Designing a nanobody against an actinomycete DUF58 domain

The nanobody covers a patch of beta strands and neighbouring loops on a DUF58 domain-containing protein from Actinomycetes, a surface that mixes greasy side chains with charged ones. All structures and binding outcomes here are computed, not measured.

Target sequence: MGLPERMTVRELIRLRVREEVDRHNARPGSRFHGLVRPDGAERQPNGYRLREPRRLDWERQAEIAERASAADGFFVLAGDRQAEELDEVVDLTTDPDLVFIRLVALAGG

Starting nanobody: QVQLQESGGGLVQAGGSLRLSCKASGITSSSYVMTWYRQAPGKERELVALIISNGSTKTVDSVKGRFTISRDNVQNTVYLEMNNLKPEDTAVYYCNAMNKRTREQYWGQGTQVTVSS

Predicted complex (target, then binder):
């Protein structure tokens, strides 16, 4: 099943977050490798560490990511174009590379 | 082997200018998202500016109008031109290359910029 021909930036963020959370919840541990920090987690060189192993709520994580995007917490690139608004529509028929770039990098250490 | 080597940092008075360079080897920088980050003592490493394959750029609001990112494809080098420097710009500046398809990232070792009042 392929993606729709057009999706908003909001929908792309939510899709990315759902995939990350579903992957985590398939084998819940204390480490989360996702776009944004879950509540109560500590930043790590390769992601986030939860205070204890737990499942995450993907809709909660998506809300966090949408707020971070609106506050310039990360930039979304679709092919050679920077998307600037959550409601901006992205054409997926050209199979653009979708890249999420954090304003605060995880590779600090 | 991929290497990113930053240079051009140093000590400069407020209001001054510096140009940072990031020479890439082992990759073609025009095929990557090239980004400058900076990290001040006690703070998180934060994005400053980026340039993508078609030459489009983005700078964060705190440095917009003062910093410009550019690329020289012949020399495989990305630059950060910093003008009207302020003490709050003091940080170690890092070059980052991200493969836009695989999202694999590479980091340089950083170059210190110190802006005195």
């Amino acid at each position: 099943m392929g993606l729709p021909e057009r999706m908003t930036v909001r929908e792309l963020i939510r899709l990315r977050v759902r995939e990350e959370v579903d992957r985590h919840n398939a084998r819940p541990g204390s480490r989360f490798h996702g776009l944004v920090r879950p509540d109560g987690a500590e930043r790590q060189p390769n992601g986030y560490r939860l205070r204890e192993p737990r499942r995450l709520d993907w809709e909660r994580q998506a809300e966090i990511a949408e707020r971070a995007s609106a506050a310039d917490g990360f930039f979304v690139l679709a092919g050679d174009r920077q998307a600037e608004e959550l409601d901006e529509v992205v054409d997926l028929t050209t199979d653009p590379d979708l890249v999420f770039i954090r304003l605060v990098a995880l590779a600090g250490g | 082997q991929v290497q990113l080597q930053e240079s051009g940092g140093g000590l400069v008075q407020a209001g001054g200018s510096l140009r940072l360079s990031c020479k890439a080897s082992g990759i073609t920088s025009s095929s990557y998202v090239m980004t400058w980050y900076r990290q001040a003592p006690g703070k998180e490493r934060e994005l400053v500016a980026l340039i993508i394959s078609n030459g489009s750029t983005k700078t964060v609001d705190s440095v917009k109008g003062r910093f410009t990112i550019s690329r020289d494809n012949v020399q495989n080098t990305v630059y950060l031109e910093m003008n009207n420097l302020k003490p709050e710009d003091t940080a170690v500046y890092y070059c980052n290359a991200m493969n836009k398809r695989t999202r694999e990232q590479y980091w340089g070792q950083g170059t210190q910029v110190t802006v005195s009042s």

Residues are numbered sequentially along each chain, without an antibody numbering scheme. At the outset, the binder's framework lies along target residues R102 to A105, CDR1 meets L77 and I101, CDR2 reaches F75, D80 and Q82, and CDR3 sits by D97. Each candidate is made from the best design so far, called the parent, and compared with it. Substitutions are always in the binder.

1. In CDR2, I52 rests against target D80, S56 grazes it, and S53 has no steady contact. Does binding go down after I to D at position 52, S to R at 53 and S to K at 56? Prediction: Yes, it drops sharply, and the parent stays. No reliable binding arrangement emerges. An aspartate beside target D80 may be repelled, but the three substitutions cannot be judged separately.

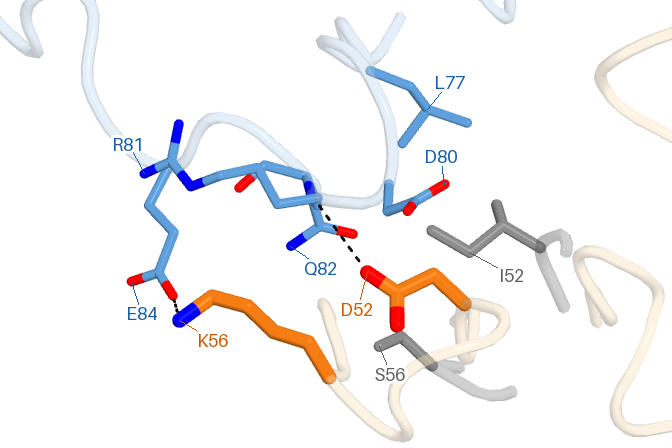
I to D at 52 and S to K at 56 near target D80, R81 and Q82, with old side chains gray, new ones orange and target residues blue. In every panel, a dashed line is a polar contact in that particular model; the text goes by what most predictions agree on, which may be fewer bonds.

2. In CDR3, K100 lies against target D97 and R101 just brushes it, while S53 is free. Are S to W at position 53, K to T at 100 and R to V at 101 together favourable or unfavourable? Prediction: Strongly unfavourable, so none is kept. The model cannot place this binder with confidence. Removing two positive charges near an aspartate could contribute, as could the added bulk at 53.

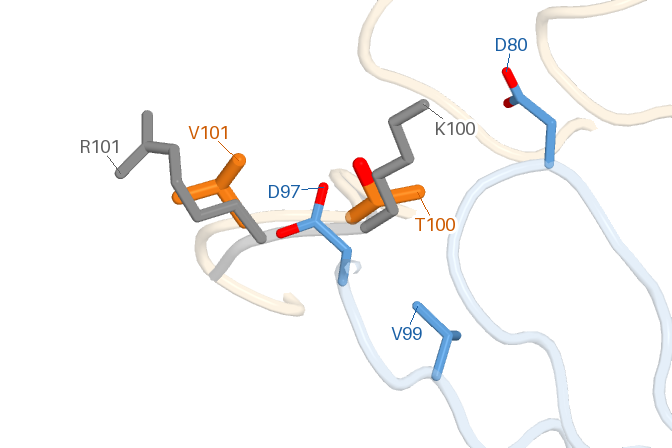
K to T at 100 and R to V at 101, laid onto the parent's pose, with target D80, D97 and V99.

3. How does K to R at position 100 alone alter the interaction, given that the lysine touches target D97? Prediction: It leaves the strength about the same, and lysine stays. The arginine forms a salt bridge with target D80, hydrogen bonds to the G79 backbone and touches V99. It gives up D97, so it may simply exchange one useful partner for others.

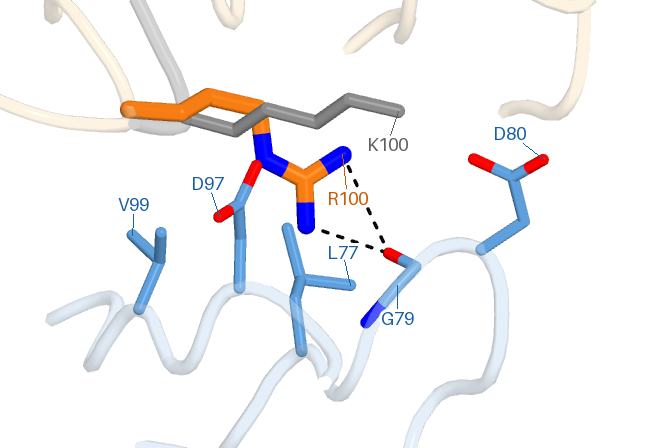
K to R at 100, with target G79, D80, D97 and V99.

4. Binder I52 contacts target D80, M98 contacts target I101, and S53 has no regular partner. With I to K at position 52, S to K at 53 and M to E at 98, which binds more strongly, candidate or parent? Prediction: The parent, by a wide margin. The candidate finds no dependable pose. Lysines might seem suited to the acidic loop, but the set also puts a charge against greasy target I101, which is plausibly costly.

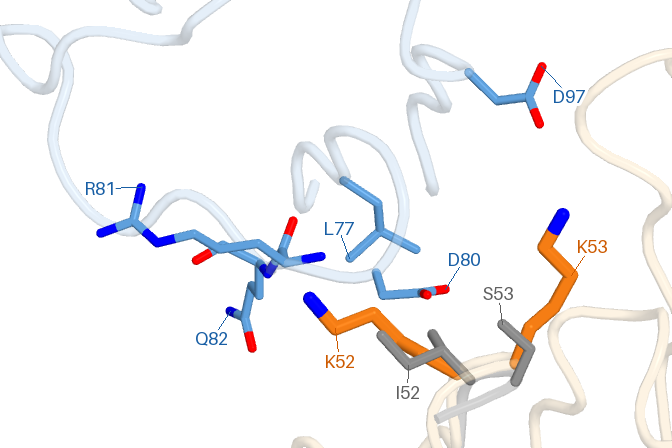
I to K at 52 and S to K at 53, laid onto the parent's pose, with target L77, D80 and R81.

5. Binder V33, in CDR1, sits on target L77 and I101, with I52 on target D80 and K100 on target D97. What are V to W at position 33, I to L at 52 and K to N at 100 likely to do to binding? Prediction: Likely diminish it greatly, so the parent remains. The placement becomes uncertain. Tryptophan may be too large for the space valine fills, though it is not tested alone.

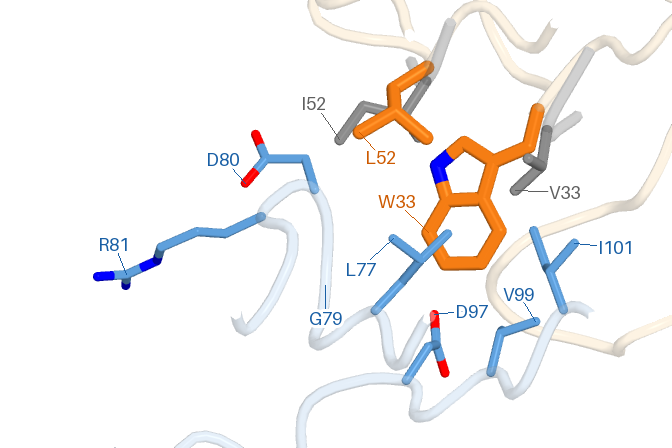
V to W at 33 and I to L at 52, with target L77, D80, V99 and I101.

6. Does binding go down after K to L at position 100, the residue next to target D97? Prediction: Yes, it goes down, and lysine is retained. No trustworthy pose remains to inspect. Leucine offers neither a charge nor a hydrogen bond to the nearby aspartates, which suggests that this position needs a polar group.

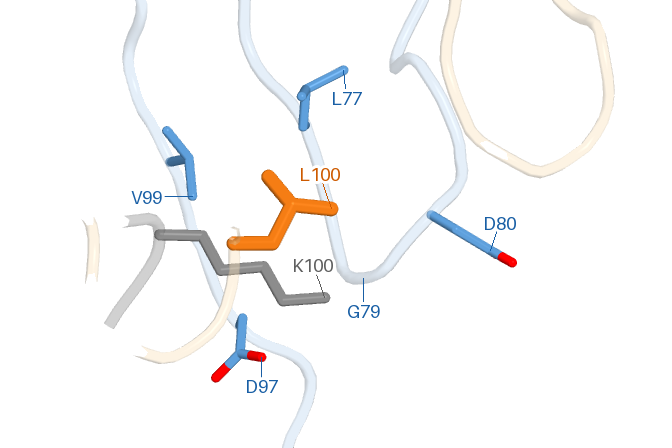
K to L at 100, with target D80, D97 and V99.

7. Binder V33 touches target L77 and I101, I52 touches target D80, and R103 in CDR3 lies near the like charge of target R16. Are V to I at position 33, I to L at 52 and R to L at 103 favourable or unfavourable? Prediction: Neither; the set looks neutral and is not adopted. I33 contacts target V99 and I101, L52 stays on D80, and L103 skims V99. These modest hydrophobic swaps seem tolerated together, with no evident net gain from removing the repulsion.

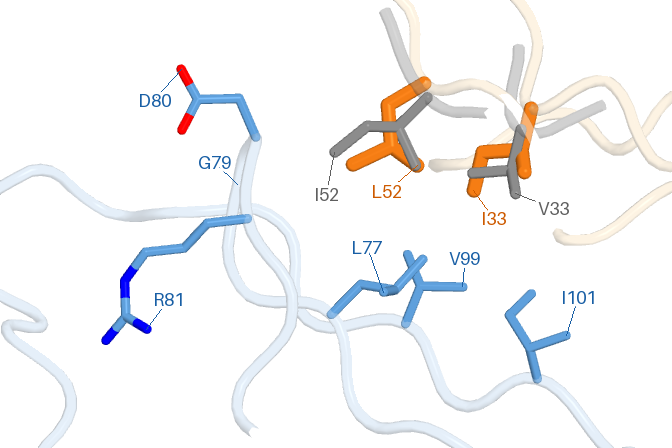
V to I at 33 and I to L at 52, with target L77, D80, V99 and I101.

8. How does R to Y at position 103, which replaces the positive charge facing target R16, alter the interaction? Prediction: It leaves it essentially unaltered, and the parent stands. The tyrosine hydrogen bonds to target R16 and also rests on E20 and F100. Elsewhere, binder E44 loses its salt bridge to target R43, and I52 and N54 no longer press on target D80, so gains and losses may cancel.

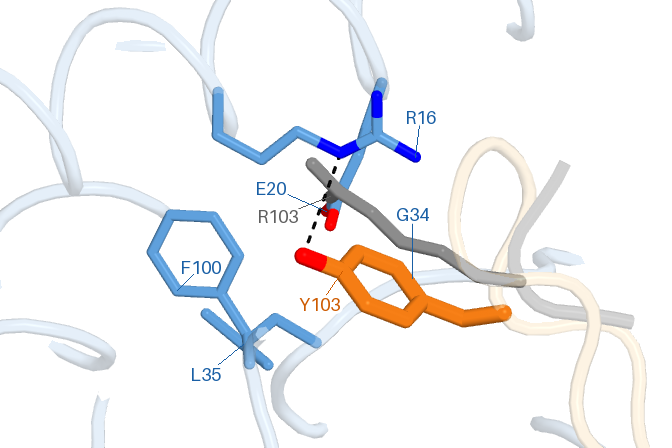
R to Y at 103, with the parent laid onto the new pose, beside target R16, E20 and F100.

9. Binder I52 and K100 meet target D80 and D97 respectively, while S53 has no steady contact. Which binds more strongly, the parent or a candidate with I to D at position 52, S to H at 53 and K to F at 100? Prediction: The parent, by far. The candidate has no convincing placement. Adding a negative charge and removing a positive one probably suits these acidic loops poorly.

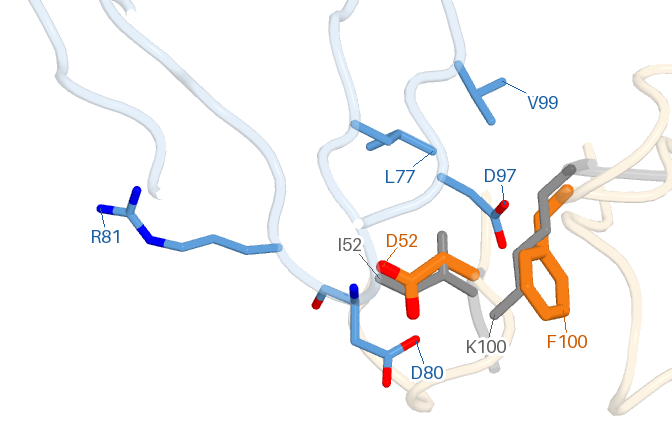
I to D at 52 and K to F at 100, laid onto the parent's pose, with target D80, D97 and V99.

10. Binder S31 and T57 make no lasting contact, and R103 is close to target R16. What are S to Q at position 31, T to S at 57 and R to H at 103 likely to do to binding? Prediction: Likely enhance it, and this candidate becomes the parent. H103 hydrogen bonds to the backbone of target L98, while Q31 and S57 stay unengaged. The pose shifts, bringing binder I52 onto target F75 and L77 at the cost of some framework contacts. Charge relief alone seems insufficient, since the leucine and tyrosine candidates offer it too. The new bond and seating may matter, but no single substitution can take the credit.

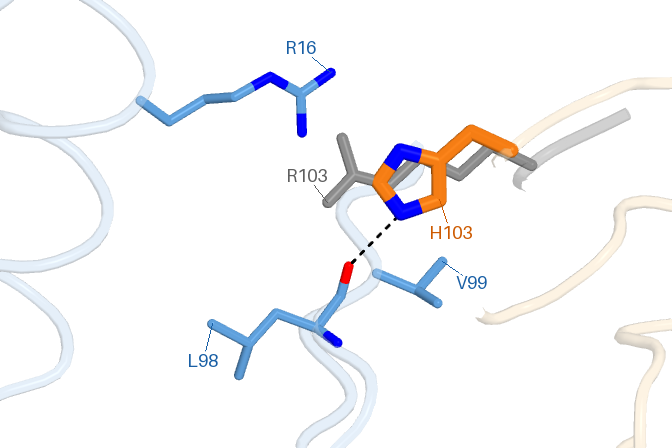
R to H at 103, with target R16, L98 and V99.

11. Binder I52 now lies on target F75 and L77, and S53 grazes target D80. R101 forms salt bridges with target D95 and D97 and bonds to the D95 backbone. Does binding go down after I to V at position 52, S to Y at 53 and R to E at 101? Prediction: Yes, steeply, and all three are discarded. The model settles on no clear pose. Reversing the charge beside two aspartates is a likely cause, although the CDR2 substitutions may add to it.

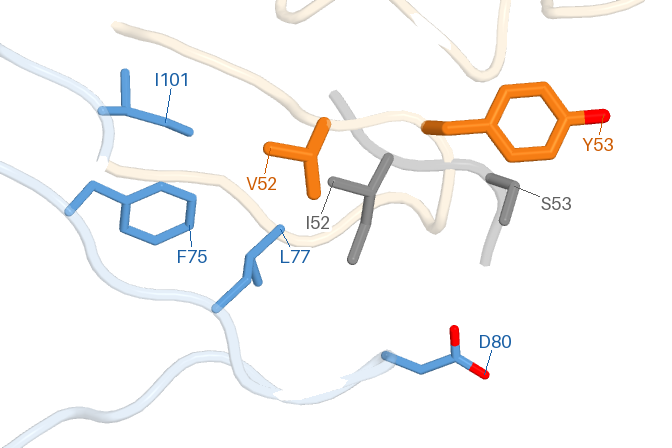
I to V at 52 and S to Y at 53, with target F75, L77 and D80.

12. Besides I52 on target F75 and L77, the parent has N54 bonded to the target D80 backbone, and K100 salt-bridged to D80 while touching L77, D97 and V99. Are I to W at position 52, N to S at 54 and K to T at 100 favourable or unfavourable? Prediction: Favourable, and all three are carried forward. In a shifted pose, W52 spreads across target L77, D80 and R81 and hydrogen bonds to the G79 backbone. S54 bonds to D80, and T100 bonds to D97 while touching V99. Threonine also appears in candidate 2, so its context seems to matter, but a positive charge at 100 looks dispensable.

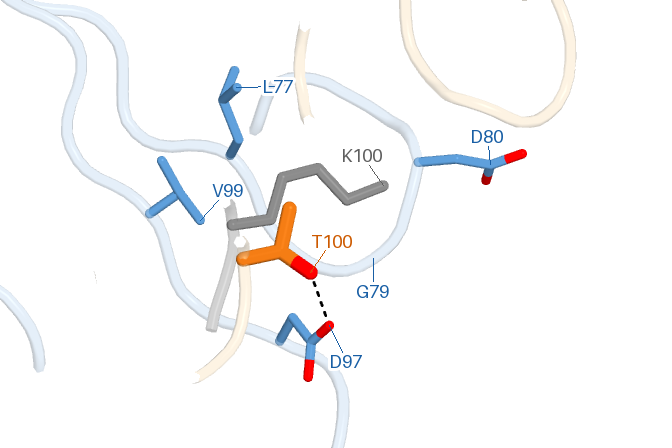
K to T at 100, with target D80, D97 and V99.

13. Binder T100 hydrogen bonds to target D97 and touches V99. How does T to W at position 100 alter the interaction? Prediction: The interaction is greatly diminished, so threonine stays. Tryptophan still touches D97 but loses the bond and the V99 contact, and binder S54 loses its bond to target D80. As with leucine, a largely hydrophobic side chain seems a poor partner here, and its bulk may disturb neighbouring loops.

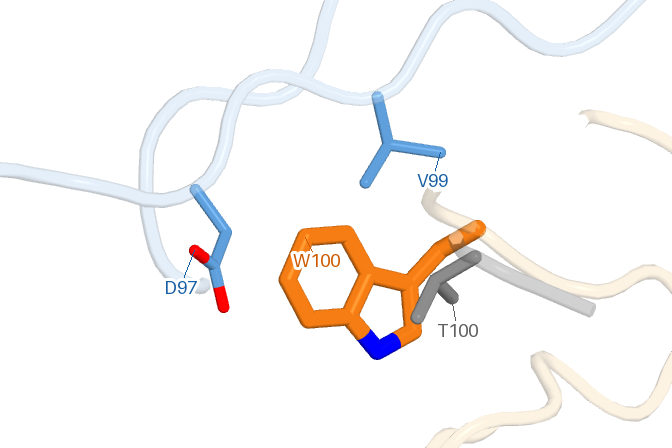
T to W at 100, with the parent laid onto the new pose, beside target D97 and V99.

14. Binder W52 covers target L77 and the G79 to R81 stretch, S56 brushes target D80, and R101 pairs with target D95 and D97. With W to K at position 52, S to K at 56 and R to N at 101, is candidate or parent stronger? Prediction: The parent binds far more strongly and is kept. The candidate cannot be reliably positioned. Lysines near D80 apparently cannot make up for losing both the aromatic ring and the arginine's salt bridges.

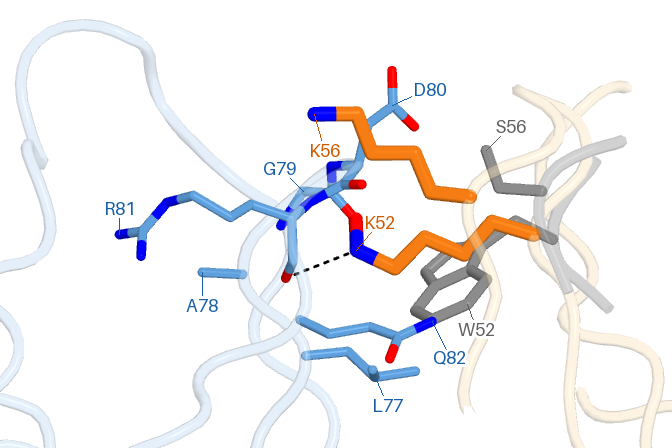
W to K at 52 and S to K at 56, with target L77, G79, D80 and R81.

15. Binder V33 now rests on target L77. What is V to L at position 33 likely to do to binding? Prediction: Likely enhance it, giving a new parent. Leucine touches target L77, V99 and I101 only lightly, so its own contacts hardly explain the gain. The effect may be indirect: binder W52 now also presses on target G79 and S56 hydrogen bonds to D80, although a few contacts elsewhere are lost.

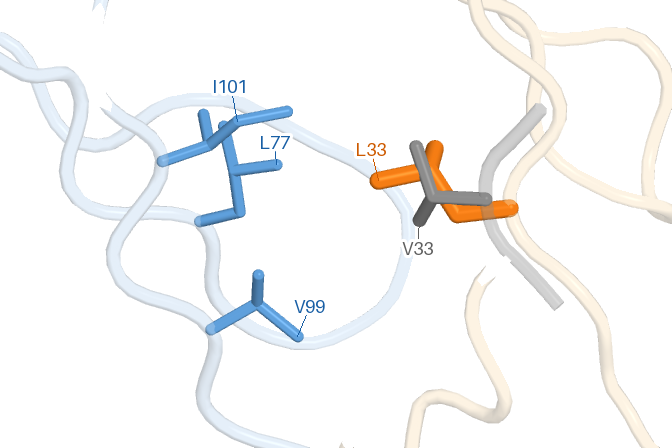
V to L at 33, with target L77, V99 and I101.

16. Binder S56 lies against target D80 and hydrogen bonds to it. Does binding go down after S to T at position 56? Prediction: No, it stays level, and serine is retained. Threonine makes the same contacts, presumably because it keeps the hydroxyl and its extra methyl adds little.

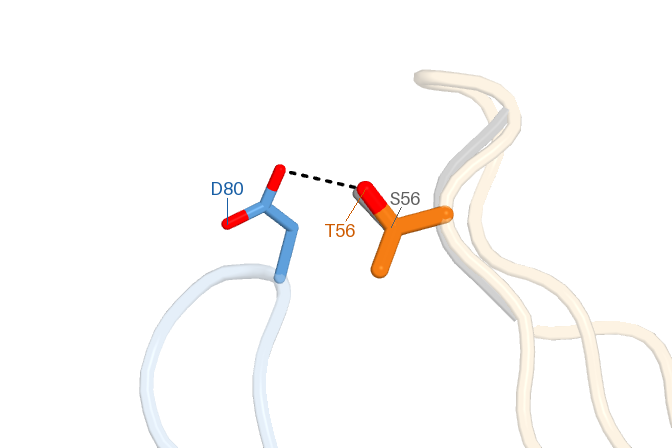
S to T at 56, with target D80.

17. Binder L33 lightly touches target L77, V99 and I101. Is L to T at position 33 favourable or unfavourable? Prediction: Very unfavourable, so leucine stays. Threonine contacts only V99, and the hydrogen bonds from binder S56 to target D80 and from T100 to target D97 disappear. A short, polar side chain probably fits this greasy patch badly and may unsettle the loops on both sides.

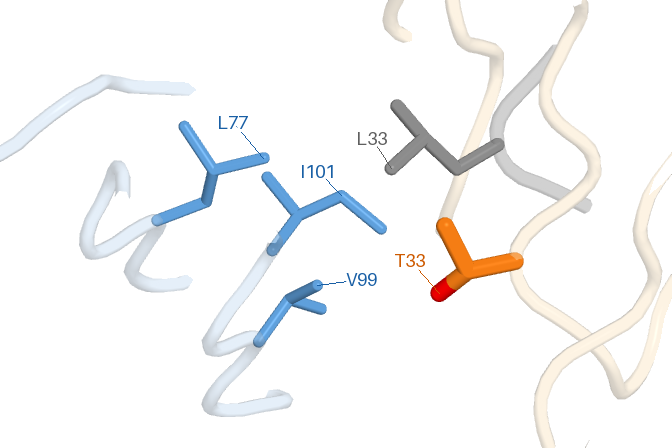
L to T at 33, with target L77, V99 and I101.

18. Binder W52 lies over target L77, G79, D80 and R81 and bonds to the G79 backbone. How does W to I at position 52 alter the interaction? Prediction: The interaction is much diminished, and tryptophan is kept. Isoleucine touches F75, L77 and R81 but leaves G79 and D80. The pose moves, and binder E44 loses its salt bridge to target R43. This reversal isolates the tryptophan's value in this parent, probably a broad ring combined with a hydrogen bond donor.

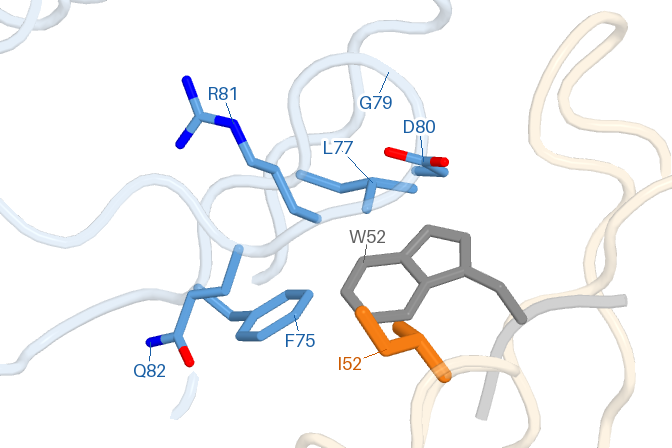
W to I at 52, with target F75, L77, G79, D80 and R81.

The best design overall is candidate 15, which is predicted to bind far better than the start and has a confidently modelled interface. It carries Q31, L33, W52, S54, S57, T100 and H103.

Final nanobody: QVQLQESGGGLVQAGGSLRLSCKASGITSSQYLMTWYRQAPGKERELVALIWSSGSSKTVDSVKGRFTISRDNVQNTVYLEMNNLKPEDTAVYYCNAMNTRTHEQYWGQGTQVTVSS

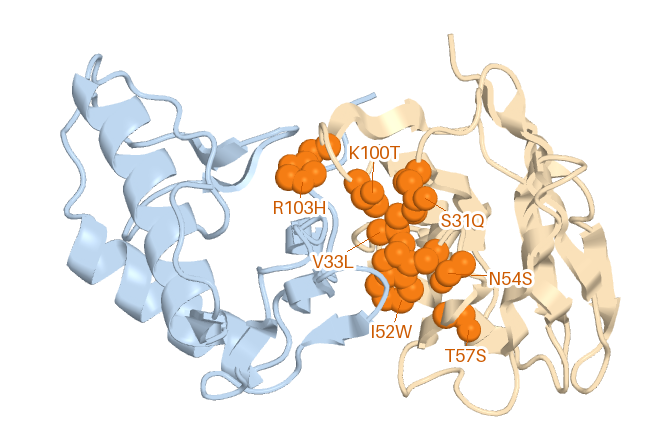
The whole final complex, with the target pale blue, the binder pale orange and side chains that differ from the start as orange spheres.

What does this target want from a binder? The predicted interface rests on framework contacts that are never varied here. Binder R45 and L47 make backbone hydrogen bonds with target A105 and L103, E44 pairs with target R43, and Y37 and W107 lie against target A105. In CDR2, K58 adds contacts with target F75 and Q82.

At the target's D80 loop, the predictions favor tryptophan at binder position 52, with serine at 54 and serine or threonine at 56 supplying hydroxyls. Over target L77, V99 and I101, they favor a medium-sized hydrophobic residue at 33, with leucine ahead of valine. By target D95 and D97, they favor a polar partner such as threonine at 100 and keeping arginine at 101. Histidine at 103 reaches the target L98 backbone, though its own contribution is not isolated.

The predictions argue against threonine at 33, leucine or tryptophan at 100, and trading W52 for isoleucine. Charges at 52, larger residues at 53, lysine at 56, tryptophan at 33, glutamate at 98 and replacements for R101 appear only in combinations that fare badly, so they call for caution without being individually ruled out.